Nanobody mutations against a Mesorhizobium OmpR/PhoB-type domain

Target, an OmpR/PhoB-type domain-containing protein from an unclassified Mesorhizobium: MIACPLCKAAVGVPALADLLVSRGIRGLEASILGAVWKGKGMPVSTERLFDAMYADDPDGGPSPTRMYLTFNKALARLNSLLDGSGVSVIAVGFRQGYRLALSMGE

Starting binder, a 125-residue nanobody: DVQLVESGGGSVQAGGSLRLSCAASGKHTNFQVMGWFRQAPGKEREGVAAGSSDGSSAYYADSVKGRFTVSLDNAENTVYLQMNSLKPEDTALYYCAASNVDYLPEDGLDFFLYWGQGTQVTVSS

Modelled complex:
């Protein structure tokens, strides 16, 4: 099976909801994972990730500086929680966004 | 899980050169920014130099511009600091630092989540 980082129906990952529950992923970490999941393996911009992280905030979230600080910590915690799952969130390149990465058959 | 290990520190006379290296190991080491901070005795830790993973952006403290060069090797998860024309005031403990976010702050300690233990640089007159 050729591994595909883009979302294809043939990729046998657990359902997002099951992954969130089994790994204890909540809050901002869940918002980040959900956003990259919707990207189906394609890059998701940092701006779109911030939109997802603060979607329910009537003020649109904190300052840009605090958004980056919070994102840095949340991303690190998210990947720690995903360790060993076959799923991770990786940067595509500097200012090129983030994507879902799958370690199936690679 | 992530470990940053500095090397290349030491003693050198003023005017000399040193090259610091910092290798990152562990899982999830796809860092967007890596850099160098230093702390001299009795002083606060300060930013020295930092660079983006694609080489498109770099920050240098005014005190080191033209003398120090930061470079990153993404294939090896390694950052380097080439220090030329060293001065006694460059004497400090030098720390490597890394960040997962695609933002390069000028002097923001809070933007770096991963830190090394430091390597000593001593410049004698």
């Amino acid at each position: 099976m050729i591994a595909c980082p883009l979302c294809k129906a043939a990729v046998g990952v657990p359902a997002l909801a099951d992954l969130l529950v089994s790994r204890g992923i909540r809050g901002l970490e869940a918002s980040i994972l959900g956003a990259v999941w919707k990207g189906k393996g394609m890059p998701v911009s940092t701006e779109r990730l911030f939109d997802a992280m603060y979607a329910d905030d009537p003020d649109g979230g904190p300052s840009p500086t605090r958004m980056y600080l919070t994102f840095n910590k949340a991303l690190a915690r998210l990947n720690s929680l995903l360790d060993g799952s076959g799923v991770s969130v990786i940067a595509v390149g500097f200012r090129q966004g983030y994507r879902l990465a799958l370690s199936m058959g690679e | 899980d992530v470990q940053l290990v500095e090397s290349g520190g030491g003693s050198v006379q003023a005017g000399g050169s040193l090259r610091l290296s910092c290798a990152a190991s562990g899982k999830h080491t796809n860092f967007q920014v890596m850099g160098w901070f230093r702390q001299a005795p009795g002083k606060e830790r300060e930013g020295v130099a930092a660079g983006s993973s694609d080489g498109s952006s770099a920050y240098y403290a005014d005190s080191v511009k033209g003398r120090f060069t930061v470079s990153l090797d993404n294939a090896e998860n390694t950052v380097y600091l080439q220090m030329n024309s060293l001065k006694p005031e460059d004497t400090a403990l030098y720390y490597c630092a890394a960040s997962n976010v695609d933002y390069l702050p000028e002097d923001g300690l809070d933007f770096f989540l991963y830190w090394g233990q430091g390597t000593q640089v001593t410049v004698s007159s």

The target site comprised a helical face (including T65, Y68, L69, N72 and K73) and a neighbouring strand-and-loop patch (A91, G93, F94, R95 and Y98). The binder's CDR3 lay along the helix and reached the patch, which CDR1 and CDR2 also met. Numbering is sequential along each chain, not an antibody scheme. All structures and binding effects here came from computation, not experiment. Each variant was made from, and compared with, the incumbent, the best design up to that point.

N30I, in CDR1, left predicted binding essentially unchanged. N30 had hydrogen-bonded to the backbone of target A91, which isoleucine only grazed. Binder Q32 gained a hydrogen bond to target Y98, perhaps compensating. The starting design remained the incumbent.

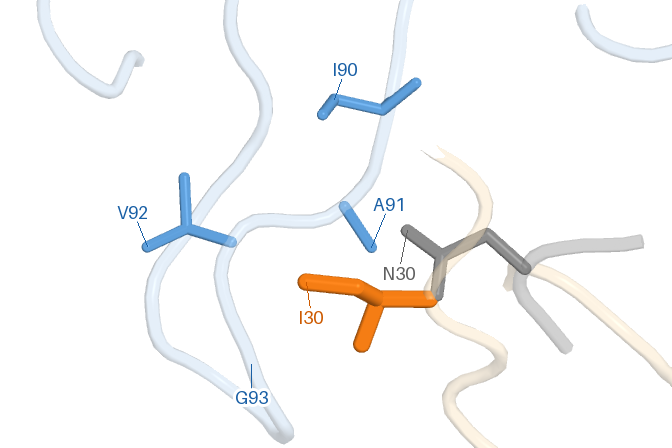
N30I near target I90, A91, V92 and G93, with the old side chain gray, the new one orange and target residues blue. These views use one predicted model apiece and draw its polar contacts as dashes; the description keeps to bonds found in a majority of the models.

Q32L in CDR1 with D110E in CDR3 improved predicted binding, and both were carried forward. Q32 had rested against target A91 and F94 and hydrogen-bonded to the F94 backbone. Leucine gave up that bond but also covered G93 and Y98, a plausible fit for this largely nonpolar patch. E110 touched target L69 as D110 had, and binder S99 lost its hydrogen bond to target N72. Neither mutation could be credited separately.

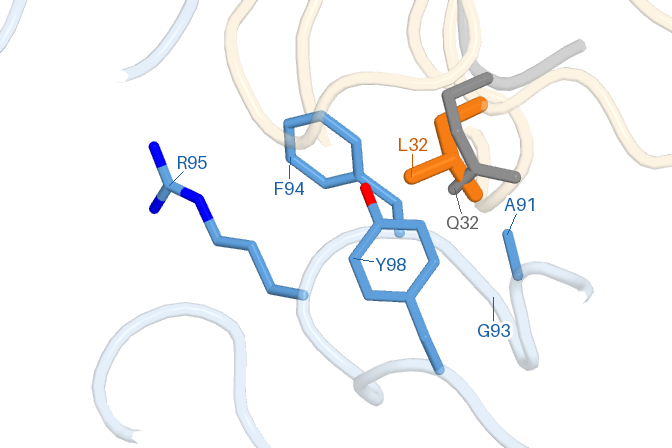
Q32L beside target A91, G93, F94, R95 and Y98.

With Y103I and F111Y, both in CDR3, the modelled interaction got weaker. Y103 had leaned on target Y68, while F111 lay against target T65 and L69 and made a backbone hydrogen bond to N72. The variant could not be placed reliably, so losing one ring and adding a hydroxyl to the other were both possible causes.

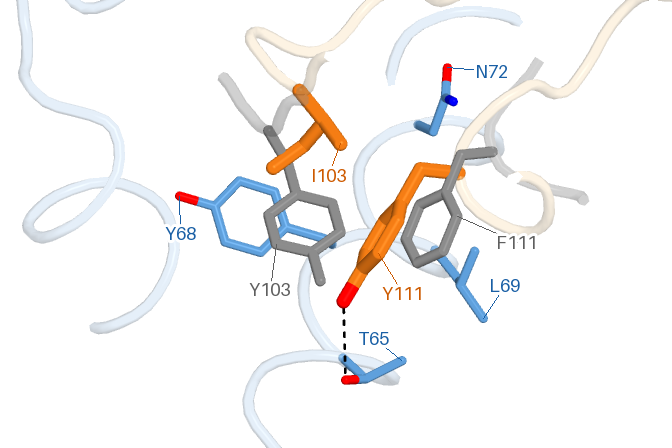
F111Y and Y103I with target T65, Y68, L69 and N72.

The CDR3 pair S99N and E110L was predicted to diminish binding sharply. S99 had been at the fringe of target N72, and E110 against target L69. A leucine might seem a natural partner for L69, but no dependable binding geometry emerged, and the two effects could not be separated.

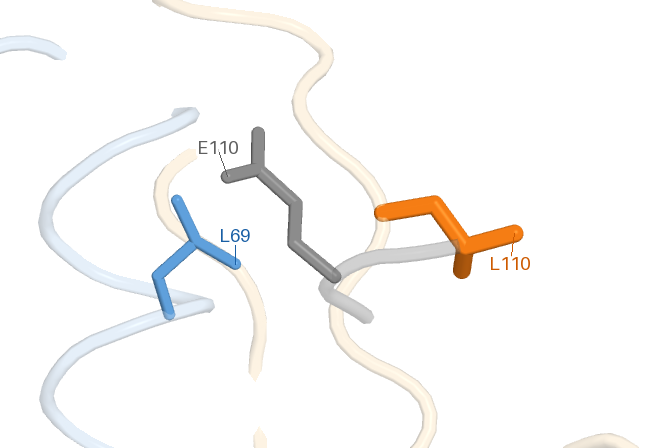
E110L near target L69, overlaid on the earlier design's pose.

V33L in CDR1 with L113N in CDR3 reduced predicted binding. V33 had contacted target F94, and L113 had lain across target N72 and K73. The new arrangement was uncertain. Asparagine may have offered too little nonpolar surface there, or the longer leucine may have crowded F94.

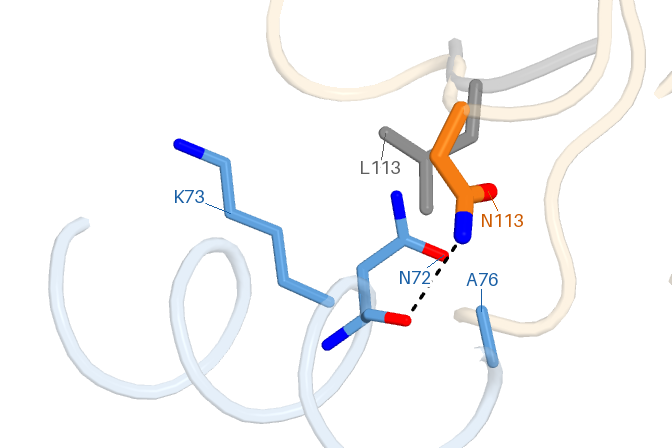
L113N beside target N72, K73 and A76.

Predicted binding fell steeply with S53L in CDR2 and E110F in CDR3. S53 had only brushed target F94, while E110 met target L69, and the variant had no trustworthy placement. Again a hydrophobic residue had replaced the acid at 110, though again alongside another mutation.

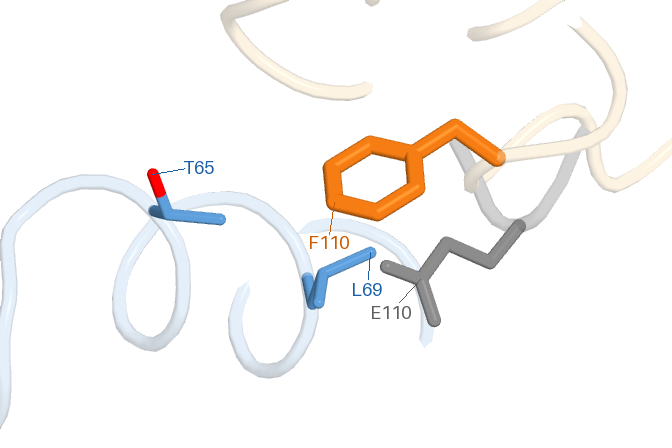
E110F near target T65 and L69, overlaid on the earlier design's pose.

N100Y, in CDR3, was predicted to boost binding and joined the incumbent. N100 had made a backbone hydrogen bond to target Y98. Tyrosine kept it, added another from its backbone to target N72, and settled against L75 and A76, suggesting that the ring filled a nonpolar spot on the helix. Binder S99 regained its bond to N72, and binder F111 its contact with target Y68.

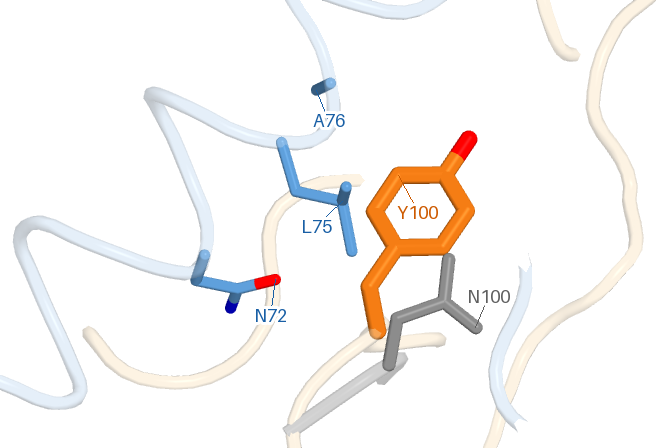
N100Y with target N72, L75 and A76.

After F112Y, in CDR3, the modelled interaction got stronger, and this variant became the incumbent. Both rings made only glancing contact with target N72, so the contacts did not explain the gain. The hydroxyl may have helped support the binder's own loop.

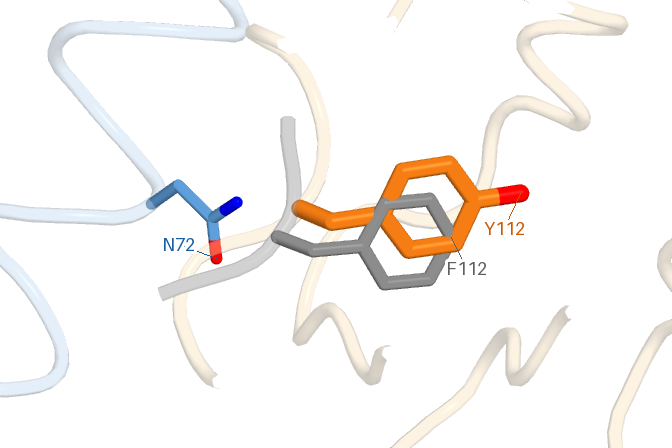
F112Y near target N72.

L113F, in CDR3, greatly reduced predicted binding. Leucine had fitted against target N72 and K73, whereas the phenylalanine variant found no reliable fit. A rigid ring may have been too bulky for that stretch of helix.

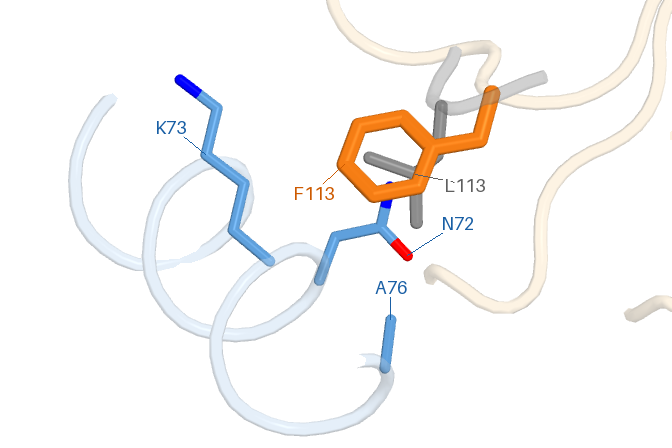
L113F beside target N72, K73 and A76.

L32F, in CDR1, made the modelled interaction much weaker. The ring still met target A91, G93 and F94 but lost leucine's contact with Y98. Elsewhere in the binder, H28 and N30 lost their hydrogen bonds to target D83 and A91, and V33 left F94. Binder D54 and S57 made new contacts with F94, but the larger residue seemed to have unseated CDR1.

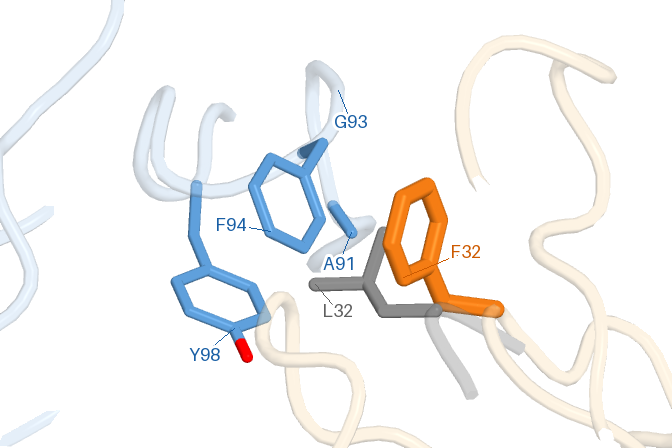
L32F with target A91, G93, F94 and Y98.

D54V, in CDR2, caused a large drop in predicted binding. Aspartate had sat against target F94, and the valine variant could not be positioned with confidence. Aspartate often stabilizes tight turns, so a branched hydrophobe may have distorted the loop.

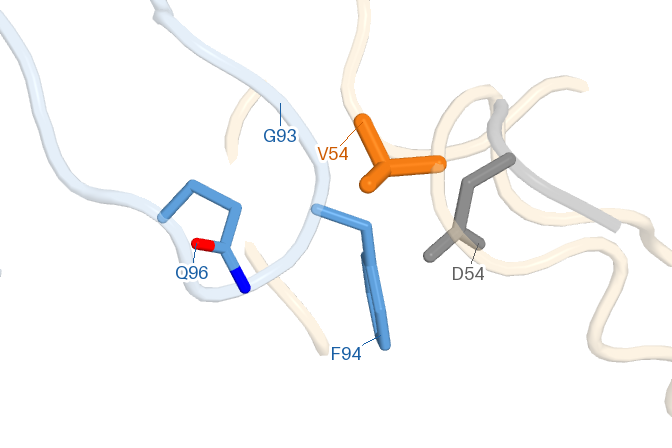
D54V near target G93, F94 and Q96, overlaid on the earlier design's pose.

Y112H, in CDR3, was predicted to diminish binding severely. Y112 had scarcely reached target N72, yet replacing it left the complex poorly defined. This was consistent with an indirect role that a smaller, more polar ring could not fill.

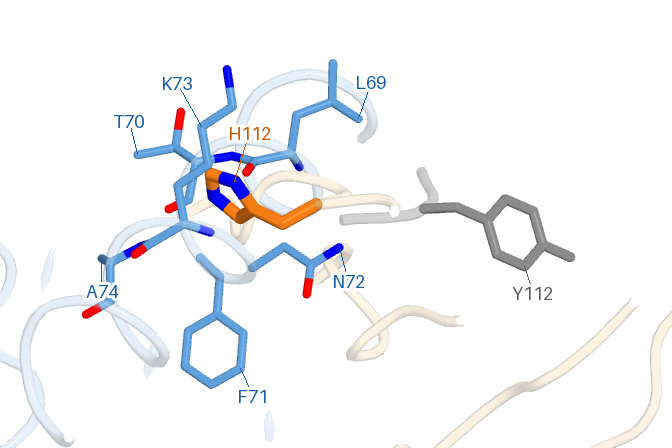
Y112H near target L69 through A74, overlaid on the earlier design's pose.

With S52E in CDR2 and L104Q in CDR3, predicted binding was reduced. E52 contacted target F94 as serine had, while Q104 lost leucine's faint contact with it. Binder L32 and V33 also came away from F94. Binder D102 traded its hydrogen bond to target T46 for one to the R95 backbone, and binder V101 reached target F71. The added polarity may have disturbed the nonpolar cluster around F94.

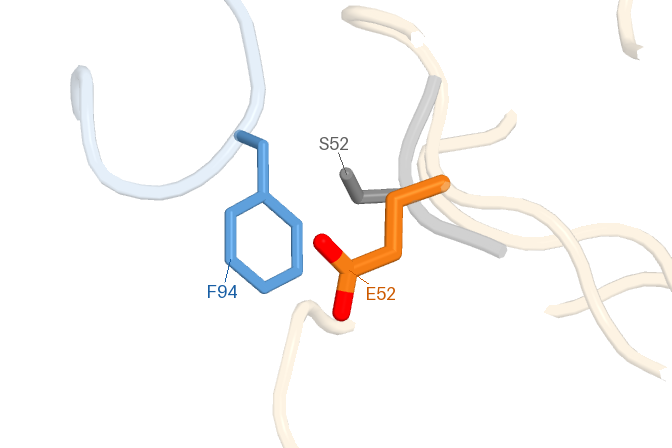
S52E beside target F94.

The modelled interaction got weaker with L104I and F111V, both in CDR3. I104 sat more firmly on target F94 than leucine had. V111 kept the backbone hydrogen bond to target N72 but lost the ring's contacts with T65, Y68 and L69. Binder Y100 and E110 also slipped off target L75 and L69, and binder N30 lost its hydrogen bond. Lost helix coverage probably outweighed the gain at F94.

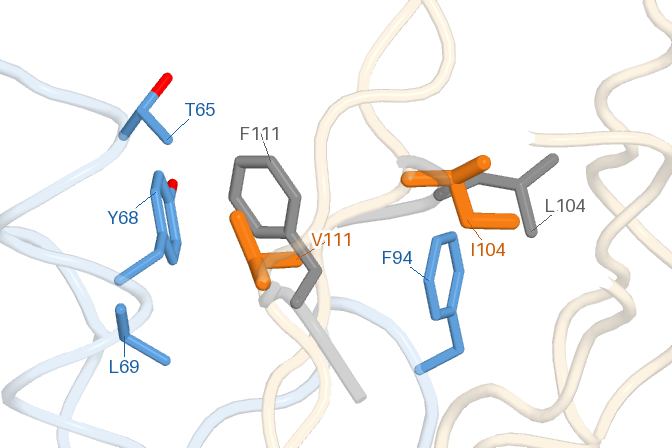
F111V and L104I with target T65, Y68, L69 and F94.

E110R, in CDR3, lowered predicted binding. Arginine touched target L69 just as glutamate had, so the contacts offered no explanation. The reversed charge or greater length may have been responsible.

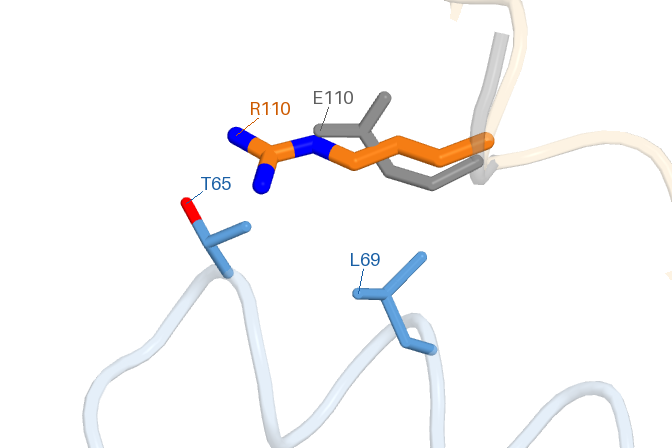
E110R near target T65 and L69.

S53F, in CDR2, was predicted to diminish binding. Serine had skimmed target F94, and the new ring made no consistent contact with the target at all. Binder D54 and S57 gained contacts with F94, while binder L32 lost target Y98. The extra bulk apparently shifted its neighbours without adding a contact of its own.

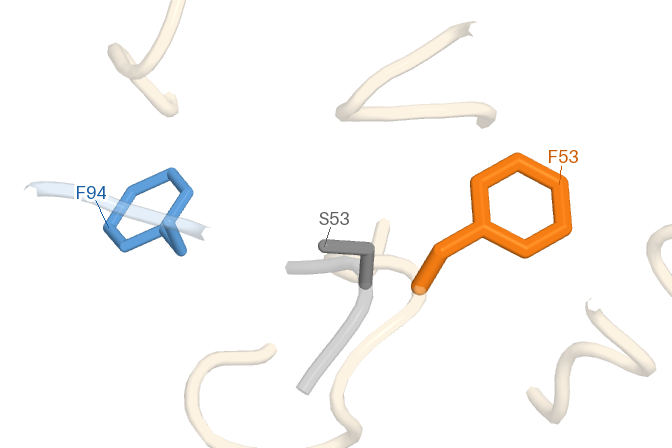
S53F near target F94.

Predicted binding was far lower with F111N, in CDR3. The backbone hydrogen bond to target N72 survived, but the contacts with T65, Y68 and L69 vanished, as they had with valine. Binder H28 and N30 lost their hydrogen bonds and L32 left target Y98, while CDR2 gained contacts with F94. This single mutation pointed to the ring as an anchor on the helix.

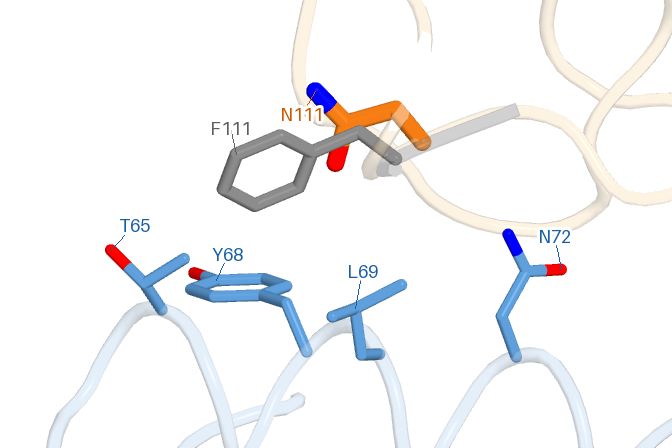
F111N with target T65, Y68, L69 and N72.

L32Q in CDR1 and Y100N in CDR3, which restored the starting residues, weakened the modelled interaction. Q32 hydrogen-bonded to target Y98 and the F94 backbone but lacked leucine's contact with G93. N100 added hydrogen bonds to target N72 and still touched L75, but not A76. The extra polar bonds seemed not to repay the lost nonpolar contact, perhaps because amides must shed water to form them.

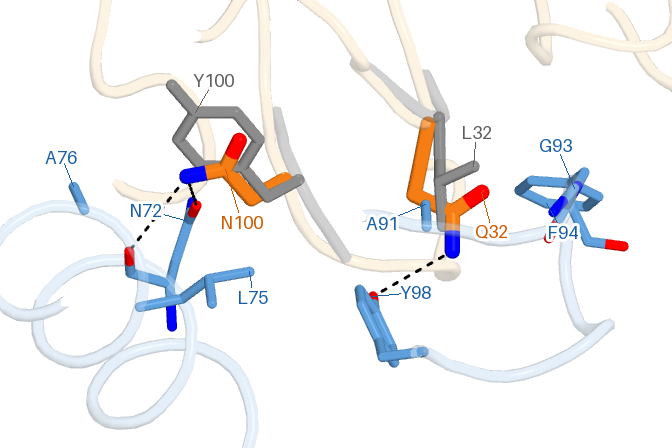
L32Q and Y100N with target N72, L75, A76, A91, G93, F94 and Y98.

D102F, in CDR3, reduced predicted binding by a wide margin. Aspartate had hydrogen-bonded to target T46 and lain against F94 and R95, where its charge probably suited the arginine. Phenylalanine retained only F94. Binder L32 lost target F94 and Y98, and binder V33 lost F94. New contacts from binder N30, D54 and V101 evidently did not compensate.

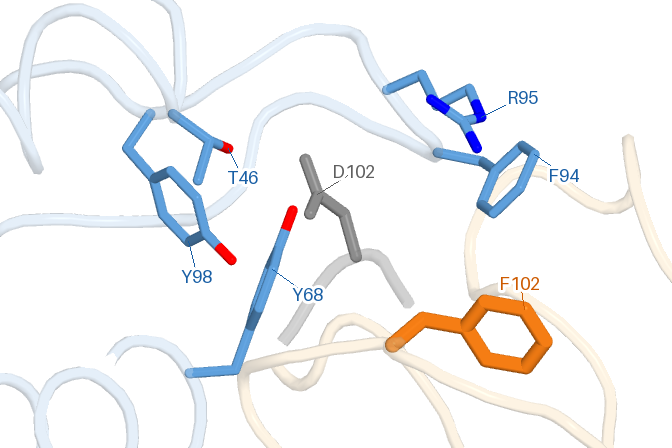
D102F with target T46, Y68, F94, R95 and Y98.

The best design overall carried Q32L, N100Y, D110E and F112Y. Its predicted binding was far better than that of the start, and its interface was modelled with confidence.

Final binder: DVQLVESGGGSVQAGGSLRLSCAASGKHTNFLVMGWFRQAPGKEREGVAAGSSDGSSAYYADSVKGRFTVSLDNAENTVYLQMNSLKPEDTALYYCAASYVDYLPEDGLEFYLYWGQGTQVTVSS

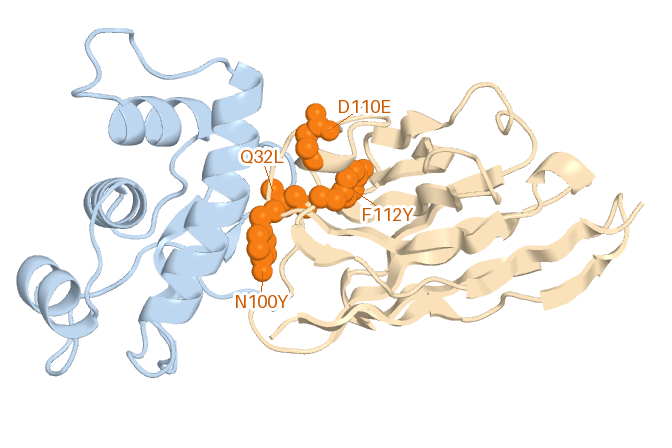
The final complex, with the target pale blue, the binder pale orange and side chains that differ from the start as orange spheres.

On the target's helix, the predictions favored aromatic residues in particular spots: binder F111 over T65, Y68 and L69, and binder Y100 over L75 and A76, both with backbone hydrogen bonds to N72. Binder V101 and Y103 added contact with target Y68, though neither was tested alone. Against target N72 and K73, leucine at 113 was preferred to phenylalanine. Tyrosine did best at 112 despite little direct contact, and no variant that removed the acid at 110 matched its incumbent.

At the strand-and-loop patch, the predictions favored a medium-sized aliphatic residue at binder position 32, spanning target A91, G93, F94 and Y98, and an aspartate at 102 to meet target T46 and R95. Binder V33, S52 and D54 helped surround target F94, with the small, polar CDR2 residues best left in place, while position 30 tolerated isoleucine. The changes they disfavored were rings at 32, 53, 102 or 113, smaller side chains at 111 or 112, valine at 54 and a positive charge at 110.